The target is a DUF1850 domain-containing protein from Tepidimonas.

Target sequence: MAWALCVAWAASAALLTSPVSPDPDAGEALWPAGTLTLAWQHTIERVRWEEDYALPRASDEPPLLLATAARVRGSGAGMEPAPDARWQGGWYVWSPQRRLPALHLAHSAYATDHTLCLDGRCAPLTRWLPSAAPPTSGVVRLRACRAPD

Starting minibinder sequence: HVLKISVEEEVVSEEKIEEVVKKVRKFHEENIDPGDKELKAFLEASIEAIQEQLKQGGLYIYAGVIDGELQVYFHPLGVFLSNQ

Modelled complex:
């Protein structure tokens, strides 16, 4: 059984306390993967942001996303980078090292678009959501999960 | 109009969460047409999501109205973006 990213519209936005299995009430889409990258552009300052997370590897690890890297392209207007940020090839890069049960992302015509990459395969966030007739806007929840056998 | 909030605490108190949610809700109410039911449903969901993310620690929150369109972003790794 492999670790995966579970992607769903967060109908209640409530965090599950500990389930590793997909949430049947949310109708989560499950995507086997070891890593993910979120990318978007800040609409006012027009700088690209990318953030990398690792999914758990061992079967006995908790279902947490580990933020392994973050980067912003260019100077980032009026922003102070993290204390450990380094300039590398046009990007400020740092290692947040945060462990998160879930990521909640706004999605709509009113919100910043996100690109989600799983193991280097990139698509708009909506391509990873369950295929049922989705709302035009809402909150997307990303979390580590495992497929049932 | 934009709202930028950086919550930098690793552990965020319930009082701080309530403070932040009030600011975001006030911004929404002051800058958004209340008759747009789909937008209101999105904003209510986003408030709940912000509460859940803050329980996990620090969070960067951005809300802005550009050409009559609200843009909302809240993300845990963006905390250092809005320091002056």
């Amino acid at each position: 059984m492999a670790w995966a990213l579970c992607v769903a519209w967060a109908a209640s936005a409530a965090l599950l306390t500990s389930p590793v299995s997909p949430d049947p009430d949310a109708g989560e889409a499950l995507w086997p993967a070891g890593t993910l990258t979120l990318a978007w552009q800040h609409t006012i300052e027009r700088v690209r942001w990318e953030e990398d997370y690792a999914l758990p590897r061992a079967s006995d690890e908790p279902p947490l996303l580990l933020a392994t890297a973050a980067r912003v392209r260019g100077s980032g207007a009026g922003m102070e980078p993290a204390p450990d940020a380094r300039w590398q090839g046009g990007w400020y890069v740092w290692s947040p090292q945060r462990r998160l049960p879930a990521l909640h992302l706004a999605h709509s015509a009113y919100a910043t678009d996100h690109t989600l990459c799983l193991d280097g395969r990139c698509a708009p966030l909506t391509r990873w959501l369950p295929s049922a007739a989705p709302p035009t806007s809402g909150v997307v929840r990303l979390r580590a999960c495992r497929a049932p056998d | 109009h934009v709202l930028k909030i950086s919550v930098e605490e690793e552990v965020v108190s319930e009082e701080k969460i309530e403070e932040v949610v009030k600011k975001v809700r006030k911004f929404h109410e002051e800058n958004i047409d209340p008759g747009d039911k789909e937008l209101k449903a999105f904003l209510e969901a986003s408030i709940e999501a912000i509460q859940e993310q803050l329980k996990q620690g620090g969070l960067y929150i951005y809300a802005g109205v550009i050409d009559g369109e609200l843009q909302v972003y809240f993300h845990p790794l963006g905390v250092f973006l809005s320091n002056q």

Every structure and binding outcome here is a prediction from computer modelling, not a measurement.

The first mutant changes the binder's Asn83, a loop residue with no steady target contact, to Lys. Is the result a stronger binder, a weaker one, or no different? No different, by prediction. Lys83 only grazes the target's Glu80, and the start remains the best design so far.

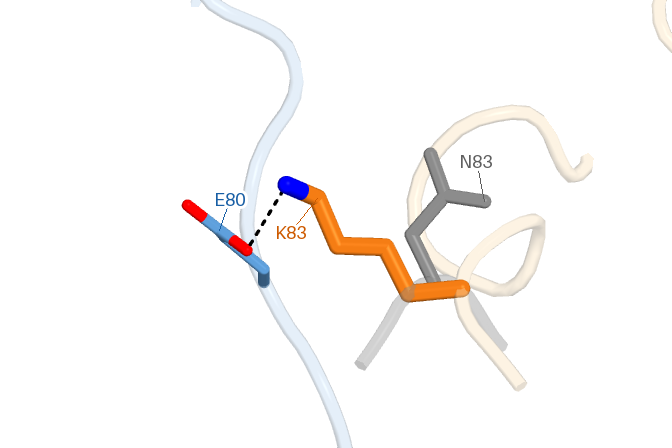
Asn83 to Lys beside Glu80, with the old side chain gray, the new one orange and the target's residues blue. Dashes in these pictures mark polar contacts in a single prediction; the text follows the consensus of the predictions, so the two can differ.

Next door, the binder's Gln84 also lacks a steady partner. What does Gln84 to Arg do to binding strength? Predicted strength is essentially unaffected, so the edit is dropped. The binder shifts and Arg84 rests against the target's Pro83, apparently to little benefit.

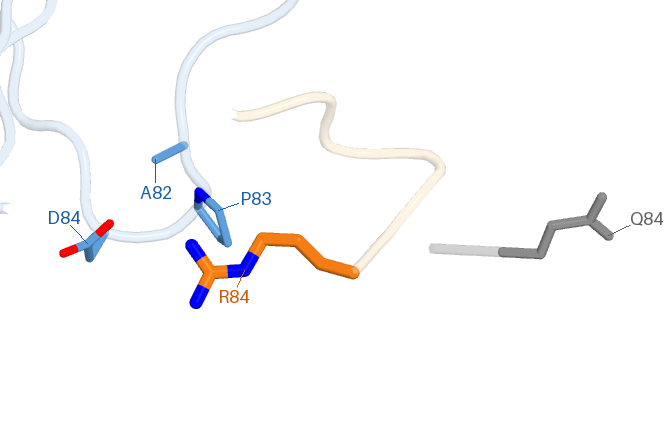
Gln84 to Arg near the target's Ala82, Pro83 and Asp84, with the old binder laid onto the new pose.

Gln53, in the binder's second helix, hydrogen-bonds to the target's His104 and to the backbone of Ala102 and His104. How does Gln53 to Arg affect the bound state? The modelled complex is greatly destabilised. The pose shifts, and Arg53 merely brushes the target's Leu100 and His104. A long, charged side chain probably fits poorly here.

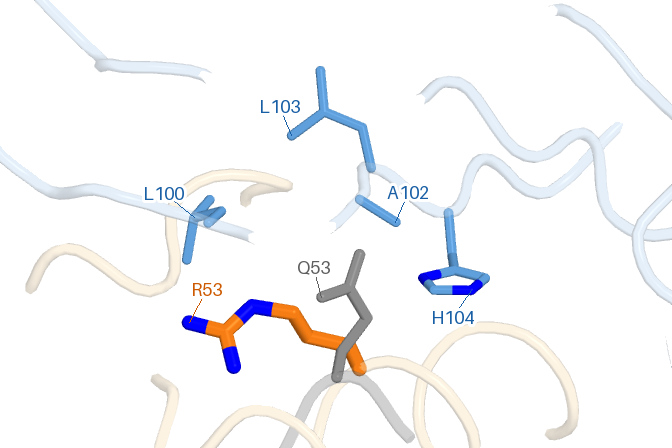
Gln53 to Arg among the target's Leu100, Ala102, Leu103 and His104.

The binder's loop residue Gly58 hydrogen-bonds through its backbone to the target's Arg98. Tighter or looser binding after Gly58 to Pro? Tighter, the prediction says, and the edit is carried forward. Pro58 keeps the bond and also packs against Arg98, while the binder's Val79 meets the target's Trp94. Proline's ring may both add contact and stiffen the loop.

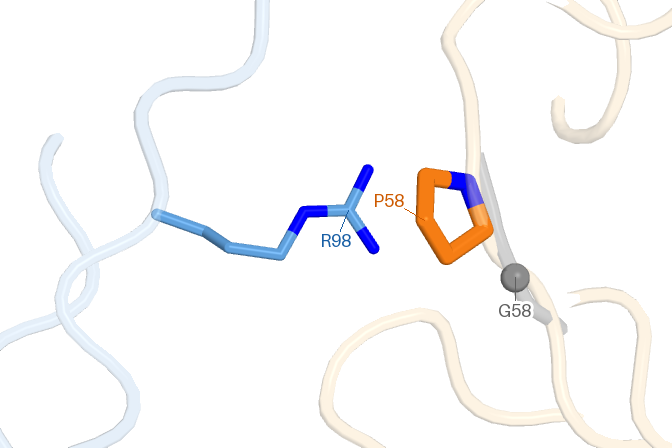
Gly58 to Pro beside the target's Arg98.

In the same loop, Gly57 scarcely reaches the target's Arg98. If the binder carried Gly57 to Gln, would it bind more strongly? No, predicted binding weakens. Gln57 contacts the target's Pro101 and bonds to the Ala102 backbone, but the binder's Gln53 and Gln56 lose their bonds to the target's backbone. A side chain here may disturb a loop shape that glycine allows.

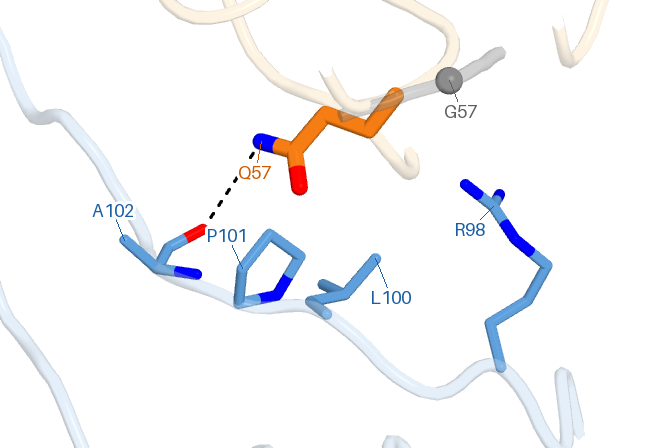
Gly57 to Gln with the target's Arg98, Leu100, Pro101 and Ala102.

In the best design so far, loop residue Leu81 only skims the target's Gly78 and Glu80. Would you expect Leu81 to Lys to loosen the hold? No, the predicted hold is about the same, and leucine stays. Despite their opposite charges, Lys81 forms no salt bridge with Glu80 and hardly meets it.

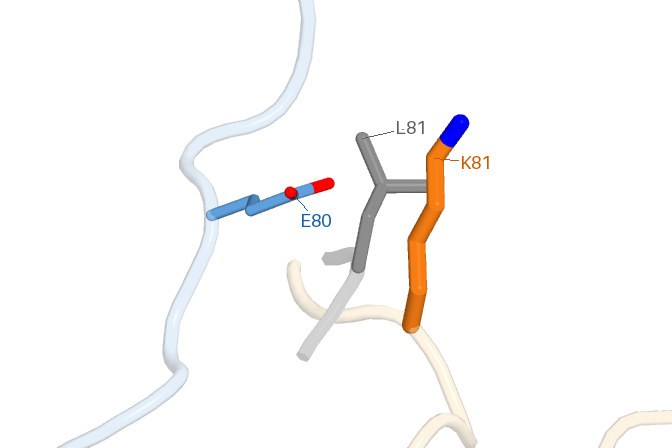
Leu81 to Lys near the target's Glu80.

Return to the binder's Gln53, with its hydrogen bonds to the target's Ala102 and His104. Where does Gln53 to Met belong: stronger, weaker or no change? No change is predicted, so glutamine stays. Met53 lies against His104, suggesting that packing by an uncharged side chain can make up for the lost bonds.

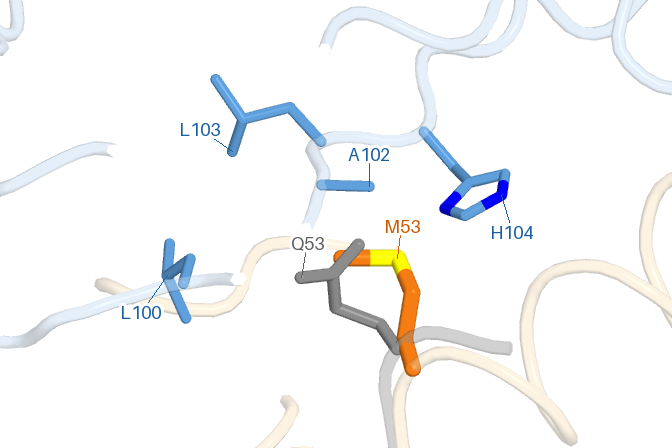
Gln53 to Met among the target's Leu100, Ala102, Leu103 and His104.

Tyr73, on the binder's third strand, leans on the target's Trp40 and His42. What is the impact of Tyr73 to Thr? Computed binding strength hardly moves, and the edit is not kept. Thr73 loses Trp40 but still touches His42, so a large ring seems dispensable.

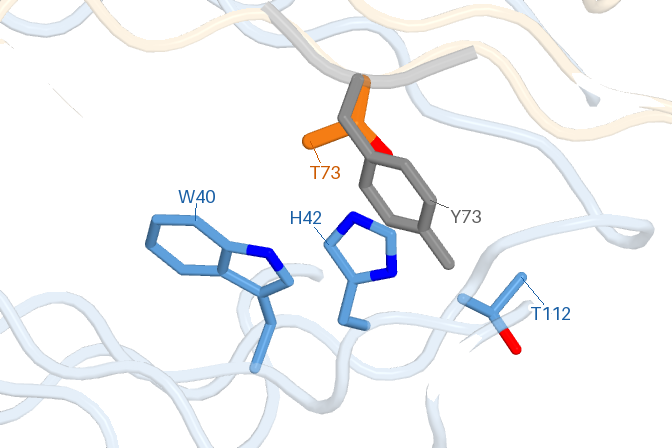
Tyr73 to Thr with the target's Trp40, His42 and Thr112.

Consider again the binder's Gly57, at the fringe of the target's Arg98. How would you characterise the bound state after Gly57 to Lys? It is severely destabilised in the prediction. No reliable pose emerges, so contacts cannot be read. The loop may need glycine, and a positive charge near Arg98 could add to the cost.

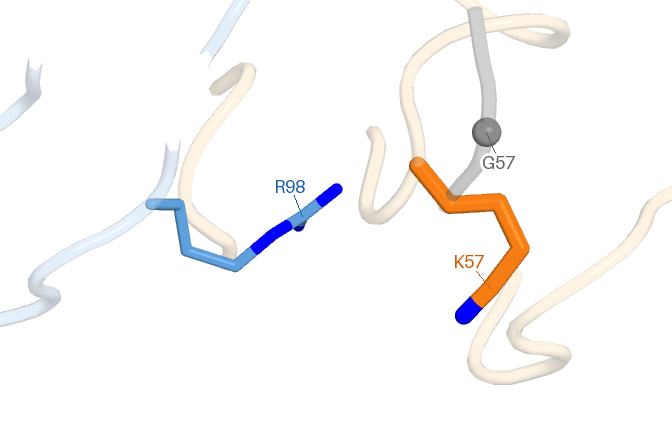
Gly57 to Lys with the target's Arg98.

The binder's loop residue Pro76 touches the target's Leu100 and bonds through its backbone to Arg98. Is binding tighter or looser after Pro76 to Met? Looser, as modelled. Met76 keeps both contacts and adds the target's Leu103, so its own contacts do not explain the decline. Losing proline's rigidity might.

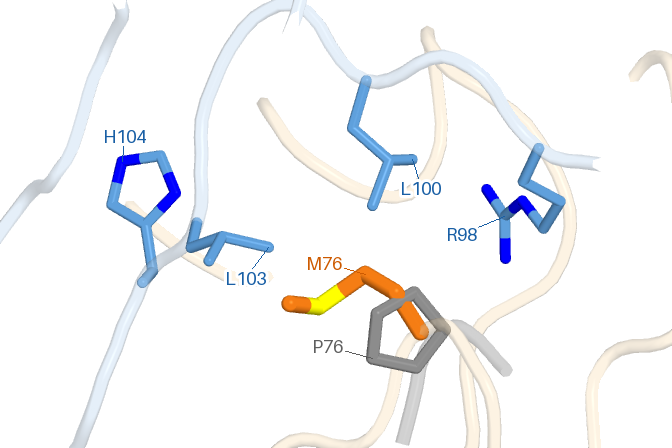
Pro76 to Met with the target's Arg98, Leu100, Leu103 and His104.

Glu52, in the binder's second helix, sits against the target's His104. Would Glu52 to His strengthen binding? No, it is predicted to stay about the same, and glutamate remains. His52 touches the same partner, which suggests that this contact does not depend on a negative charge.

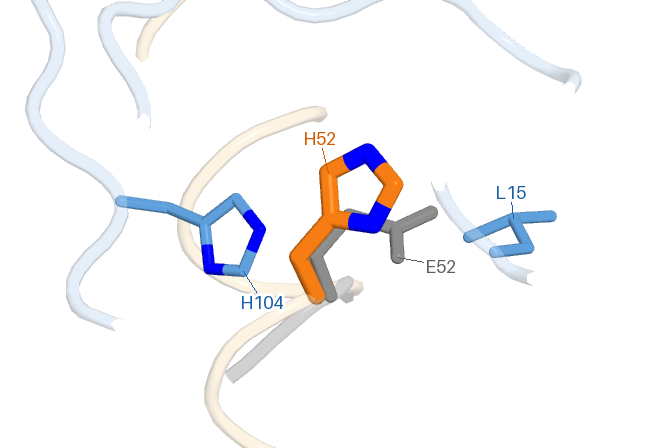
Glu52 to His near the target's Leu15 and His104.

Asp67 lies in a binder loop without lasting target contact. Should Asp67 to Leu loosen the hold? Yes, the computed hold loosens. Leu67 finds no partner either, leaving the cause unclear. Perhaps the loop holds its shape better with a polar residue.

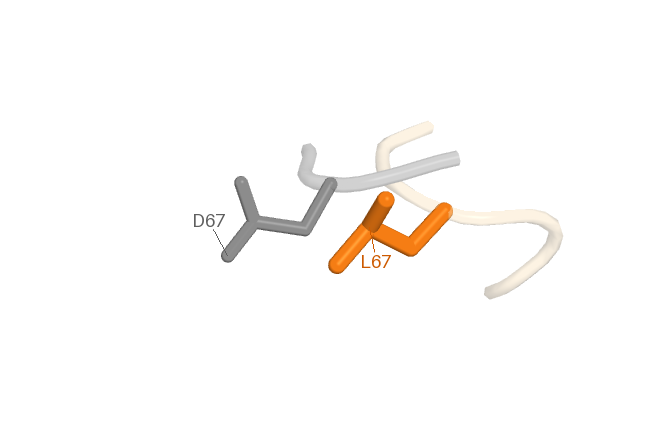
Asp67 to Leu, with the old binder laid onto the new pose and no target residue close enough to draw.

Another binder loop residue, Asp36, lightly touches the target's Tyr110. Does Asp36 to Tyr make a stronger binder, a weaker one, or neither? A far weaker one, by prediction. Tyr36 has no steady target contact, and the binder's Pro58 stops packing against the target's Arg98. The harm may be indirect, since aspartate often stabilises the start of a helix.

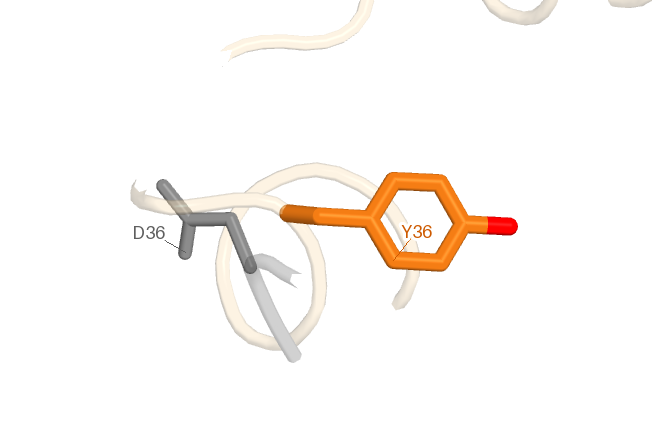
Asp36 to Tyr, with the old binder laid onto the new pose and no target residue within drawing range.

Back on the third strand, the binder's Tyr73 contacts the target's Trp40 and His42. What happens to binding strength with Tyr73 to His? It is predicted to decrease. His73 loses both partners and just grazes the target's Thr43. Since threonine keeps His42 and is tolerated, that contact may be the one that matters.

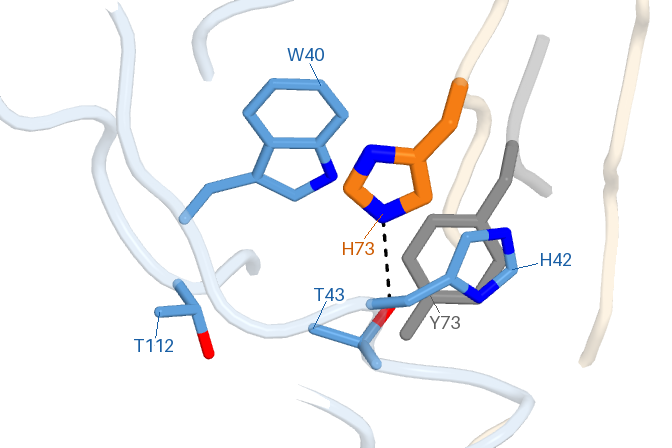
Tyr73 to His with the target's Trp40, His42, Thr43 and Thr112.

The binder's Asp36 still makes only glancing contact with the target's Tyr110. How does the bound state fare with Asp36 to Trp? It is predicted to be greatly destabilised, and no trustworthy pose is found. As with tyrosine, a bulky ring may upset a loop that relies on a small acidic residue.

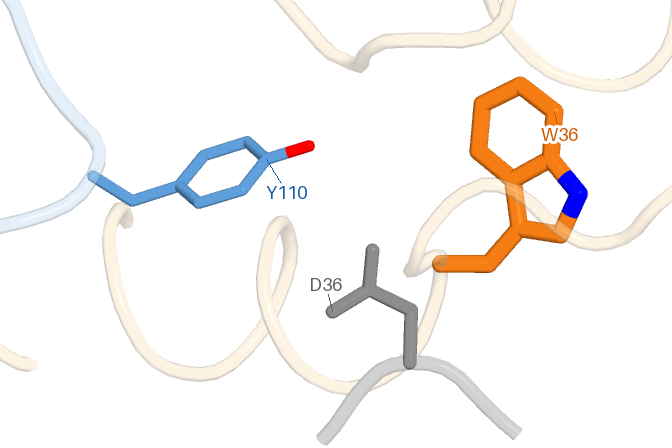
Asp36 to Trp near the target's Tyr110, with the mutant laid onto the earlier design's pose.

The binder's Pro58 holds the target's Arg98 by packing and a backbone hydrogen bond. Tighter or looser after Pro58 to Asp? Looser, in the model. Asp58 still packs there and gains a salt bridge to Arg98, but loses the backbone bond. Loop geometry seems to count for more than charge pairing.

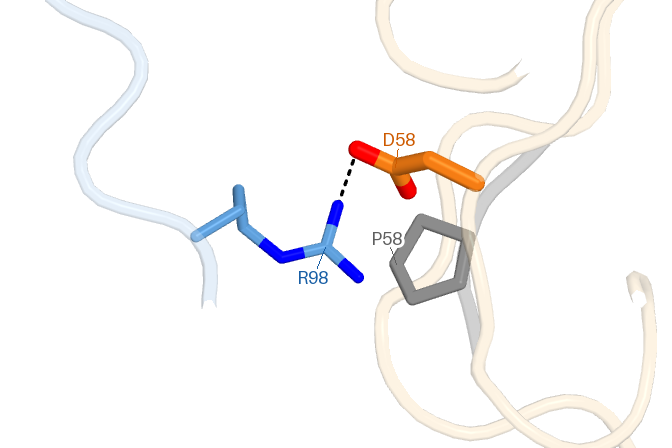
Pro58 to Asp beside the target's Arg98.

Phe42, in the binder's second helix, covers the target's Ala106 and Ser108. Would a mutant with Phe42 to Leu bind more strongly? No, it is expected to bind more weakly. Leu42 trades those partners for the target's Gly138, probably because it cannot span the surface that the flat ring does.

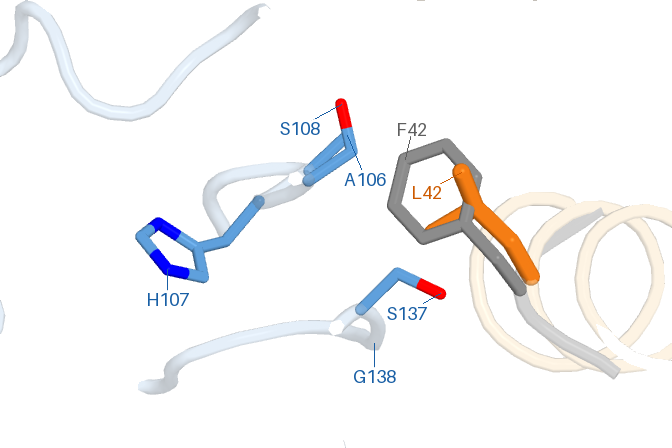
Phe42 to Leu with the target's Ala106, His107, Ser108, Ser137 and Gly138, the old binder laid onto the new pose.

His75, on the binder's third strand, nestles against the target's Trp40 and Trp49. Would you expect His75 to Ser to loosen the hold? No, the predicted hold tightens, and Ser75 joins Pro58 in the best design so far. Serine hydrogen-bonds to the target's Glu51, and the binder's Ala49 gains contact with the target's Leu105. A small hydroxyl group may suit this spot better than a ring.

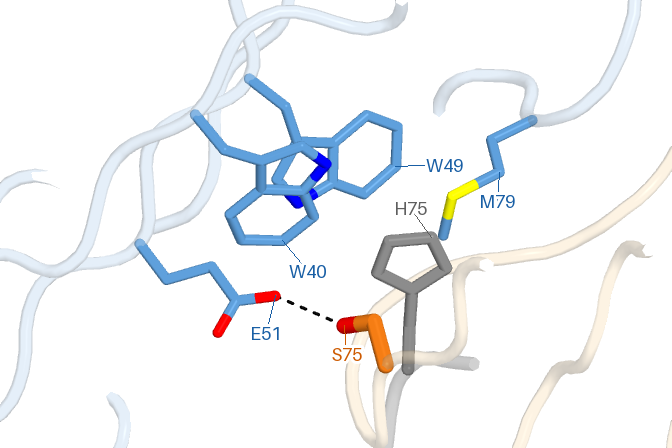
His75 to Ser with the target's Trp40, Trp49, Glu51 and Met79.

Leu39, in the binder's second helix, presses on the target's Tyr110. How would you sort Leu39 to Ser: stronger, weaker or no change? Stronger, by prediction, and the edit is kept. Ser39 has no steady target contact, but the binder's Phe42 exchanges the target's Tyr110 for Thr112, and the binder's Tyr62 and Ile66 gain packing on the target's Glu45 and Thr43. Removing bulk may let the interface settle.

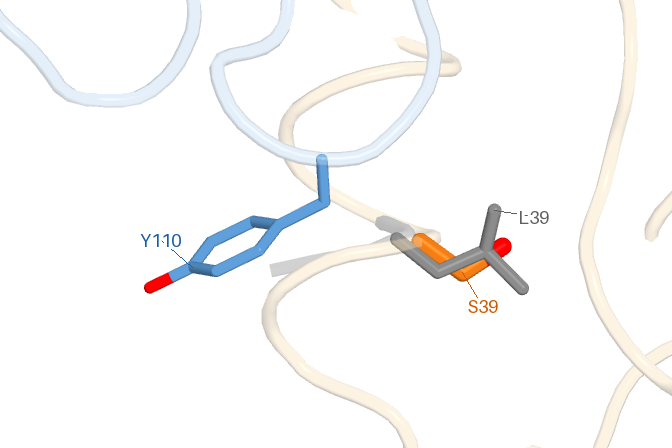
Leu39 to Ser near the target's Tyr110.

The overall best design combines Gly58 to Pro, His75 to Ser and Leu39 to Ser. Its interface is confidently modelled, and its predicted binding is far better than the start's.

Final sequence: HVLKISVEEEVVSEEKIEEVVKKVRKFHEENIDPGDKESKAFLEASIEAIQEQLKQGPLYIYAGVIDGELQVYFSPLGVFLSNQ

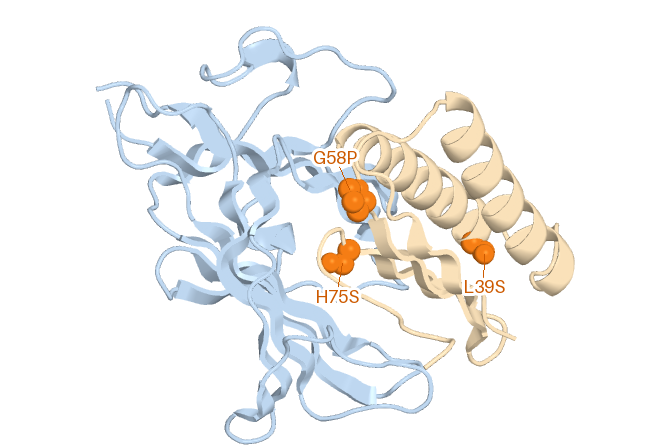
The final complex, with the target pale blue, the binder pale orange and side chains that differ from the start as orange spheres.

What does this target want? Around its Arg98, the predictions favor binder loops that offer backbone hydrogen bonds, with proline at 58 and 76 and glycine at 57. On the binder's third strand, they favor serine at 75 to reach the target's Glu51, and tyrosine or threonine at 73 against its His42. On the binder's helix, they favor phenylalanine at 42 over the target's Ala106 and Ser108, glutamine or methionine at 53 against its His104, and a small serine at 39. The binder's Tyr62 and Leu77 also make broad modelled contacts, though neither is varied.

The predictions argue against arginine at binder position 53, glutamine or lysine at 57, aspartate at 58, histidine at 73, methionine at 76 and leucine at 42. They also favor keeping the binder's Asp36 and Asp67 over the larger, more hydrophobic replacements tried, even though these aspartates have little or no contact with the target.